The surface that the binder covers is a helical stretch rich in aromatic side chains, bordered by lysines and arginines from a nearby strand and loops. It belongs to a Lachnospiraceae protein of the polyketide cyclase / dehydrase and lipid transport family.

The target sequence, possibly a single domain, is: MATINTKASFQCPVQKVWQTVVALTNYSWRRNIEQVEIIKSGKKFIEHTKKGRQTTFRVTASETCRRYDLNMENKLMKGHYTYRFSNDKGETSLEITLDADAKWYFKPFAGFYLKKQVNAYIEDLRKAVEK

The starting minibinder, of 89 residues, is: DDLKKLLNEFKRLKKELEKGVNVRETLKLFAKVLKQLAKNPDFAELAKYVKKLIKNGGEVDEDEFREDFKILVEFFIDLVEDKLKAKKQ

Modelled complex:
């Protein structure tokens, strides 16, 4: 089990951060995403990376501008994302937690790999919303 | 320099995996590459985890393992390329 917890602040209203995160068909701000394939609107989608990797996501909770929870699964691991949004003095605070259970030979790398992915995601998100 | 050599070794390992080299030979090649990772402090913690992986080399479906291990090697290639890009900036 690998656990990643990352907190970030954005100099913009929480509505903008929320909309950018949940607007799955507008993914061009993500550096590594080739396509997002909607399987069931608001419930299930597949991210296809530019390197040909696929990750399936299933939305388990969605509370506008407060909470966005998803299960994720790919060839290397299964996991659960939790996003927590709050407004703090006109800025957005976002906490992302990811718990993942990886195949035994990937377990030692899962934390490092996932932290890199979450950090890249946050960097891309910041550029998209603070523009 | 050391990062470029490391990148070339990972790219070579990726090509060997594409040829269908068996799991044990794949792990041995990976171990050689990881000795170079341990020399770089940015990768020292990662090298510890790979040493554990080699000791725990388990029974897996060879085709499935080969595909998953290729993804892992591609991750390392990306990581080393990012480090090279940062040094040139």
């Amino acid at each position: 089990m690998a656990t990643i917890n990352t907190k970030a602040s954005f100099q913009c209203p929480v509505q903008k951060v929320w909309q950018t995160v949940v607007a799955l068909t507008n993914y061009s701000w993500r550096r590594n995403i080739e396509q997002v394939e909607i399987i069931k609107s608001g419930k299930k989608f597949i991210e296809h990376t530019k390197k040909g990797r696929q990750t399936t996501f299933r939305v388990t909770a969605s509370e506008t501008c407060r909470r966005y929870d998803l299960n994720m699964e790919n060839k290397l691991m299964k996991g659960h994302y939790t996003y927590r949004f709050s407004n703090d003095k006109g800025e957005t605070s976002l906490e992302i937690t990811l718990d993942a259970d990886a195949k035994w030979y990937f377990k030692p790398f899962a934390g490092f790999y996932l932290k890199k992915q979450v950090n890249a995601y946050i960097e891309d998100l910041r550029k998209a919303v603070e523009k | 320099d050391d990062l470029k050599k490391l990148l070339n070794e990972f790219k070579r390992l990726k090509k060997e995996l594409e040829k269908g080299v068996n799991v044990r030979e794949t792990l041995k090649l990976f171990a050689k590459v990881l000795k170079q990772l341990a020399k770089n402090p940015d990768f020292a913690e990662l090298a510890k985890y790979v040493k554990k992986l080699i000791k725990n080399g388990g029974e897996v479906d060879e085709d499935e393992f080969r595909e998953d291990f290729k993804i892992l090697v591609e991750f390392f290639i990306d990581l080393v390329e990012d480090k090279l890009k940062a040094k040139k900036q």

Every structure and binding effect here is computed, not measured. Each variant is built on the best design so far, called the working design, and compared with it. Edits always refer to the binder.

The first variant combines L46F and Y49H in helix 3 with E74D in helix 4. The old residues have no assignable contacts, because the starting binder cannot be placed reliably on the target. With these edits, the predicted hold on the target tightens. F46 rests on target F109, H49 meets target P108 and F109, and D74 grazes target K51 and R53. Covering the exposed phenylalanine plausibly helps, but no edit is isolated. All three enter the working design.

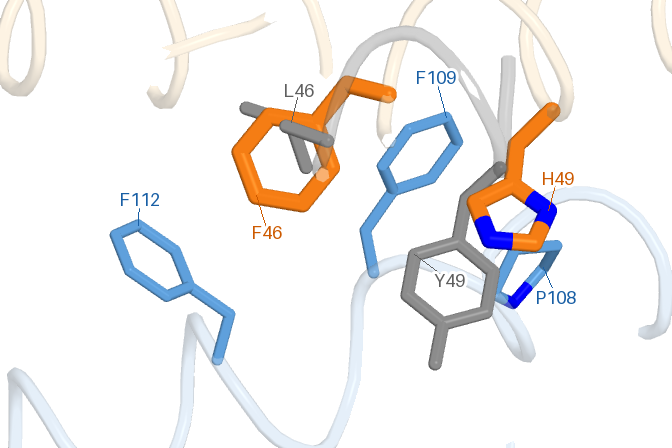
Y49H and L46F beside target P108, F109 and F112, with old side chains in gray, new ones in orange and target residues in blue. Dashes in these pictures mark polar contacts in a single prediction; some don't hold up in repeat predictions, and the text doesn't count them.

In helix 4, E64R, F75Y and L79S replace a glutamate paired with target K103, a ring against target F112 and Y113, and a leucine against target F112 and K116. For predicted binding, the combination is highly detrimental. No dependable complex emerges. Charge repulsion and the loss of nonpolar surface may both contribute.

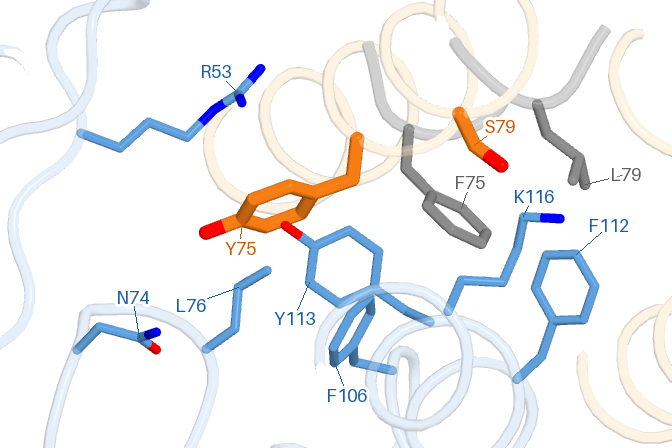
F75Y and L79S with target residues including F112, Y113 and K116.

L79V alone shortens the leucine that lies against target F112 and K116. The computed verdict is a roughly equivalent binder, and the working design keeps L79. Valine reaches the same partners, while binder F75 gains contact with target K116. A smaller nonpolar side chain appears sufficient here.

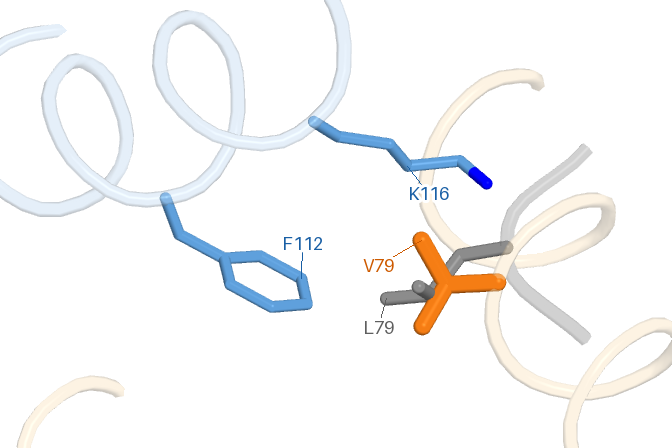
L79V beside target F112 and K116.

The next variant carries F46Y, D63E and F75N. F46 touches target F109, D63 has no steady partner, and F75 lies on target F112 and Y113. With these edits, the modelled hold loosens. The binder's placement becomes uncertain. Trading a large ring for a small polar amide is a plausible cause, though the other edits cannot be excluded.

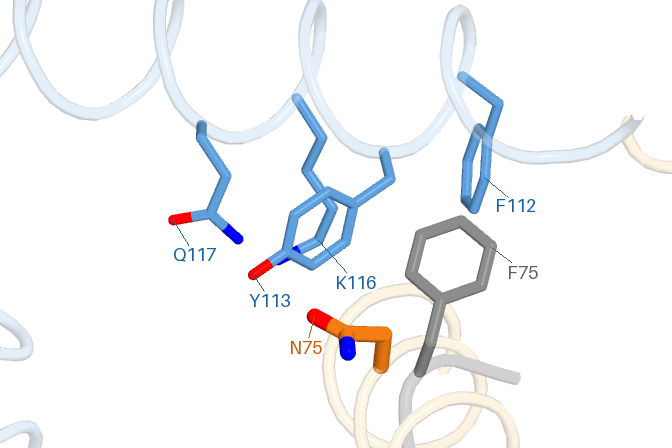
F75N beside target F112, Y113, K116 and Q117.

I71F puts a ring in helix 4 where isoleucine meets target R53 and L76. For predicted binding, the edit is about neutral, and I71 stays. Phenylalanine touches the same residues, so its extra bulk seems to add little.

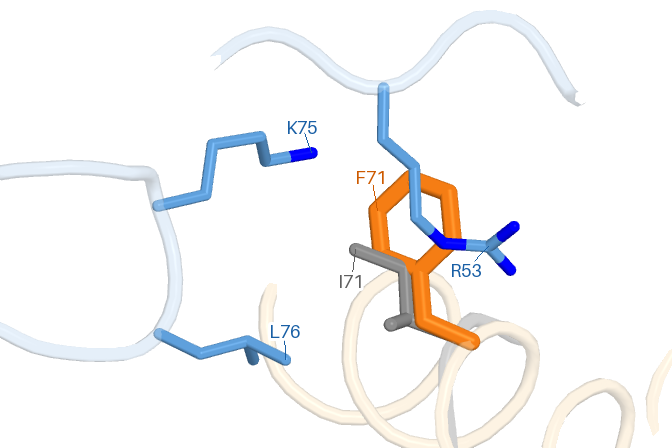
I71F beside target R53, K75 and L76.

L72D replaces a helix 4 leucine that nestles against target F106 and F109. The computed verdict is a severely impaired binder. No reliable binding arrangement remains. The likely reason is that a carboxylate must shed water to sit against these rings, which offer no compensating charge or hydrogen bond.

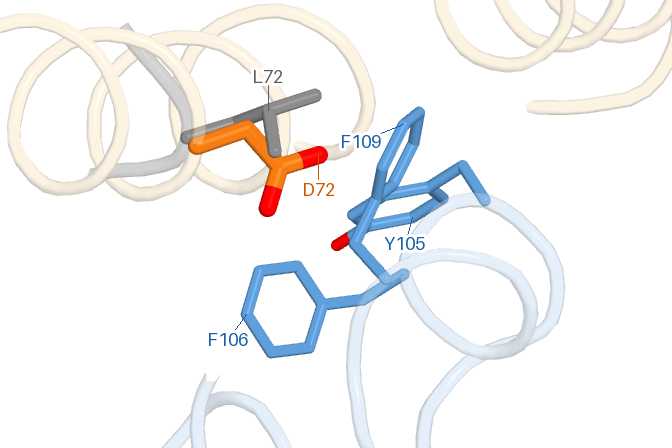
L72D near target Y105, F106 and F109, with the variant laid onto the earlier design's pose.

L53Y and N56H in helix 3 come with D82S in helix 4. L53 touches target W104 and Y105, N56 has no lasting contact, and D82 forms a salt bridge with target K116. The predicted hold is essentially unchanged, and the edits are not kept. Y53 lies on target P108 instead, and neither H56 nor S82 engages the target. Binder V60, D68 and F75 gain contacts with target Y105, K75 and K116, respectively, which may offset the losses.

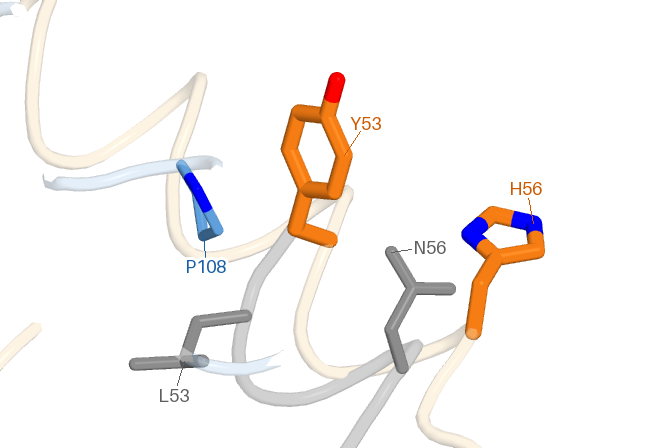
L53Y and N56H with target P108, the old binder laid onto the new pose.

D74H changes an aspartate that only brushes target K51 and R53. For predicted binding, the edit is detrimental. The complex can no longer be modelled with confidence. Attraction between charges needs no close packing, so an acid near these basic residues may matter more than its light contact suggests.

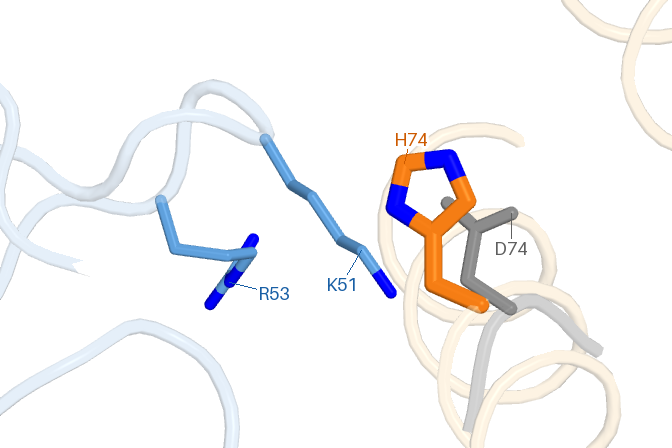
D74H beside target K51 and R53.

G57R, E64H and F76W alter a loop glycine with no steady partner, the glutamate paired with target K103, and a helix 4 ring touching target F109. The computed verdict is an impaired binder. Its position on the target is unresolved. A more positive binder may suit this basic site poorly, or the tryptophan may crowd its neighbours.

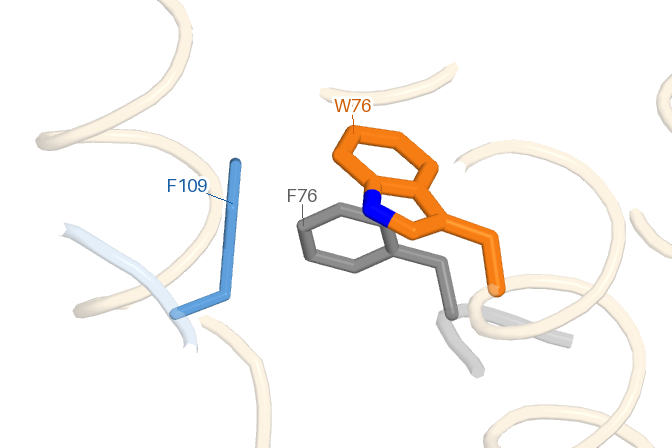
F76W beside target F109.

L34F in helix 2 accompanies D42I and F43Y in helix 3. None of the old residues touches the target consistently. With these edits, the predicted hold tightens greatly. F34 reaches target F109, I42 rests on target F112, and Y43 skims that same ring. Elsewhere, binder F69 gains target Y105 and F109, and binder D74 forms a salt bridge with target K51. Broader nonpolar coverage of the aromatic patch probably helps, although the credit belongs to the set. All three join the working design.

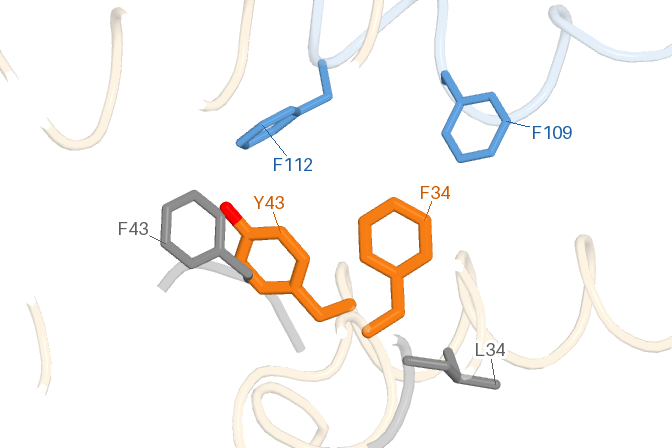
L34F and F43Y near target F109 and F112, with the old binder laid onto the new pose.

I71W, D74T and D82Y all fall in helix 4. In the updated working design, I71 touches target R53, L76 and Y113, D74 pairs with target K51 and R53, and D82 pairs with target R31. For predicted binding, these edits are highly detrimental. No trustworthy placement results. Removing the acids forfeits their salt bridges, and tryptophan may be too large for its site.

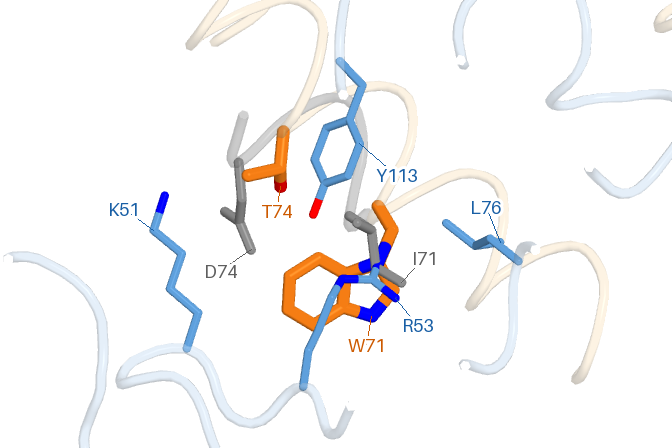
I71W and D74T beside target K51, R53, L76 and Y113.

F34M, D74P and F76L replace a ring on target F109, the acid paired with target K51 and R53, and a ring now on target F112. The computed verdict is a severely impaired binder. New contacts cannot be assigned reliably. Proline removes the charge and may distort helix 4, while the loss of aromatic surface could add to the cost.

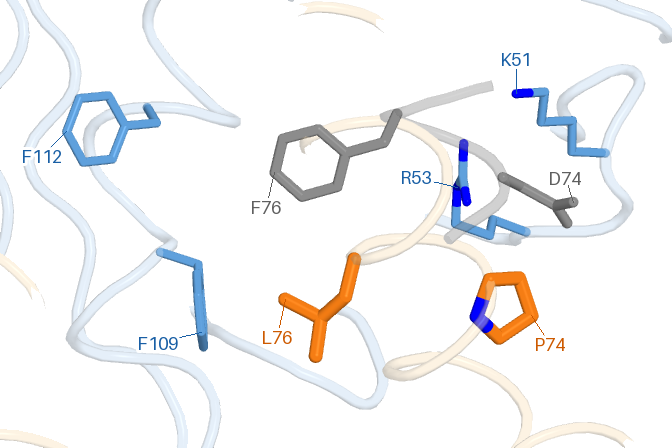
D74P and F76L with target K51, R53, F109 and F112.

F75L changes only the helix 4 ring lying against target F112, Y113 and K116. With this edit, the predicted hold loosens sharply. Leucine keeps those partners, but binder I42, I71 and D74 lose their packing against target F112, L76 and R53, respectively. Nonpolar character alone seems insufficient: the size and flat shape of phenylalanine may seat the surrounding interface.

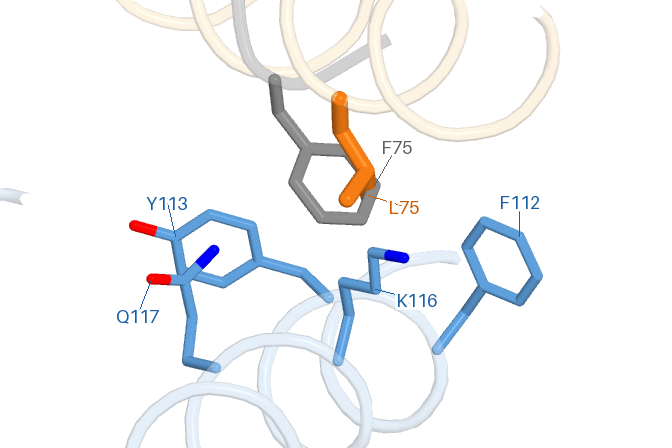
F75L beside target F112, Y113, K116 and Q117.

G57I adds a branched side chain in the loop between helices 3 and 4, where glycine makes no steady target contact. For predicted binding, the edit is beneficial, and it enters the working design. I57 lies against target W104, although binder F76 loses target F112. Covering the tryptophan with a nonpolar group probably outweighs that loss. The earlier arginine here came with other edits, so it offers no clean comparison.

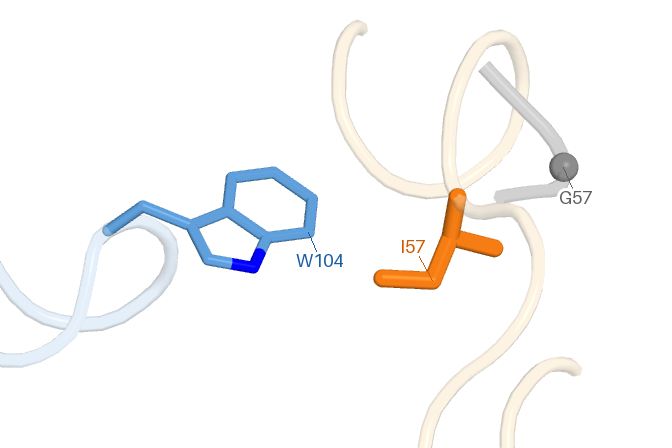
G57I beside target W104.

L29I alters a helix 2 leucine with no regular partner on the target. The computed verdict is an impaired binder. Isoleucine has no partner either; binder F76 regains target F112, while binder D82 loses its salt bridge to target R31. Branching closer to the backbone may shift the helices, but any such effect is indirect.

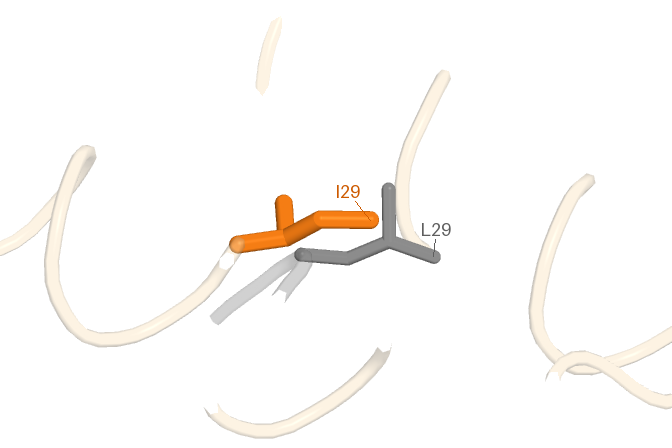
L29I, with no target residue close enough to be drawn.

D1S, I71F and E81K come next. The terminal D1 and helix 4's E81 lack steady target contacts, whereas I71 touches target R53, L76 and Y113. With these edits, the modelled hold loosens. F71 keeps the same partners, binder E67 gains a backbone hydrogen bond with target R53, and binder F76 regains target F112. However, binder D74 loses its packing against target K51 and its salt bridge to target R53. That change, or the reduced negative charge, may explain the result.

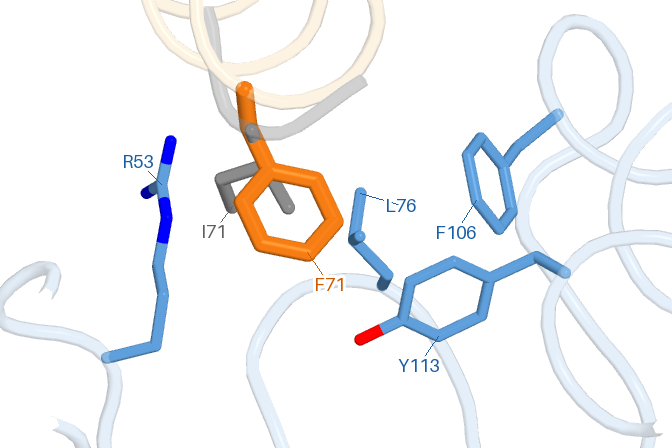
I71F beside target R53, L76, F106 and Y113.

F10L shrinks a helix 1 residue that makes no lasting contact with the target. For predicted binding, the edit is highly detrimental. L10 also stays out of the interface, yet binder I57 loses target W104, and binder F69 loses target Y105 and F109. Binder V60 meets target W104 and Y105 instead. F10 probably supports the fold that positions these side chains.

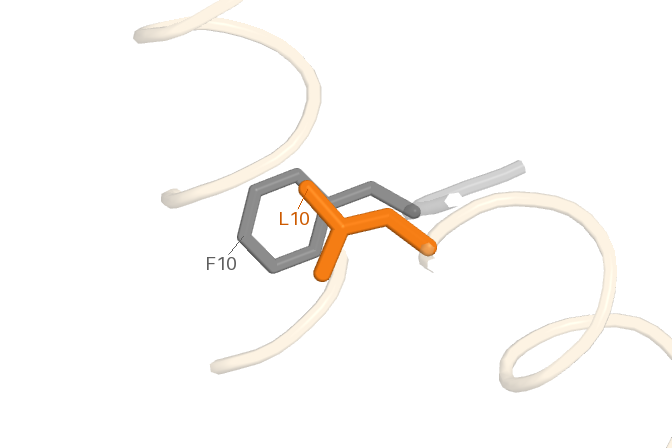
F10L, with no target residue near enough to appear.

A44L in helix 3 and V60L in the loop are combined with I71F. A44 has no steady partner, V60 grazes target W104, and I71 meets target R53, L76 and Y113. The computed verdict is a severely impaired binder. L44 finds no partner, L60 rests on target W104 and Y105, and F71 adds target F106. Meanwhile, binder I57 loses target W104 and binder D82 loses target R31. L60 may displace I57, though the edits cannot be separated.

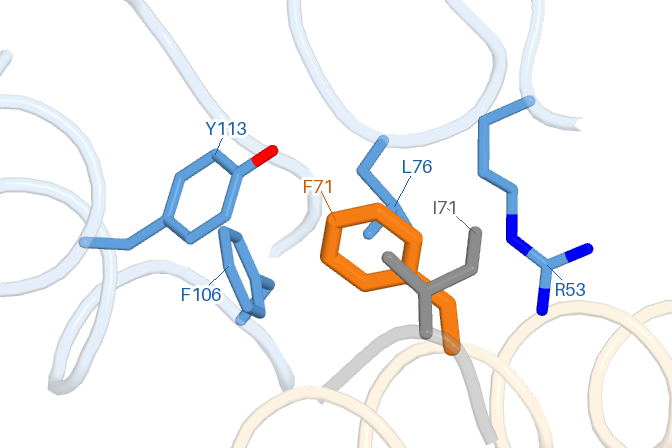
I71F among target R53, L76, F106 and Y113.

The best design overall carries L34F, D42I, F43Y, L46F, Y49H, G57I and E74D. It is predicted to bind far better than the start, with a confidently modelled interface.

Its sequence is: DDLKKLLNEFKRLKKELEKGVNVRETLKLFAKVFKQLAKNPIYAEFAKHVKKLIKNIGEVDEDEFREDFKILVDFFIDLVEDKLKAKKQ

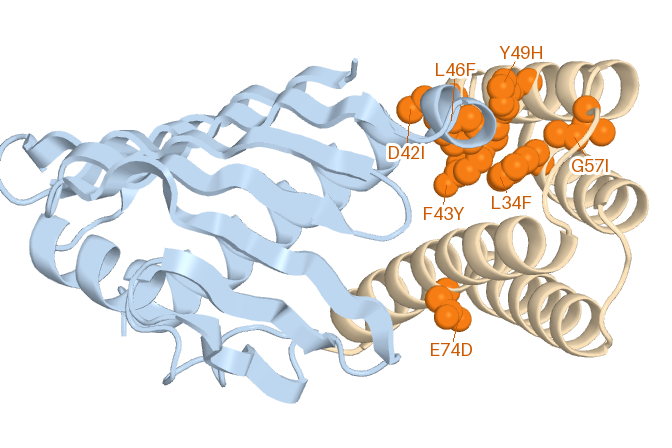
The final complex, with the target in pale blue, the binder in pale orange and side chains that differ from the start as orange spheres.

Against this target, the predictions favor broad nonpolar coverage of the aromatic patch. Binder rings F34, F46, H49 and F69 gather around target F109, and H49 also hydrogen bonds to the backbone of target Y105. Binder I42, F75 and L79 cover target F112, while the aliphatic L53 and I57 cover target W104. Single edits most clearly support leucine at binder position 72, phenylalanine at 75 and isoleucine at 57. Valine at 79 and phenylalanine at 71 are each tolerated alone, without gain.

Around the patch, the predictions favor acids facing the basic border: binder E64 and D68 at target K103, D74 at target K51 and R53, D78 at target K51, and D82 at target R31. They disfavor a charge at binder position 72, a smaller side chain at 75 and loss of the acid at 74. They also favor keeping binder F10 and L29, where even conservative edits outside the interface weaken computed binding.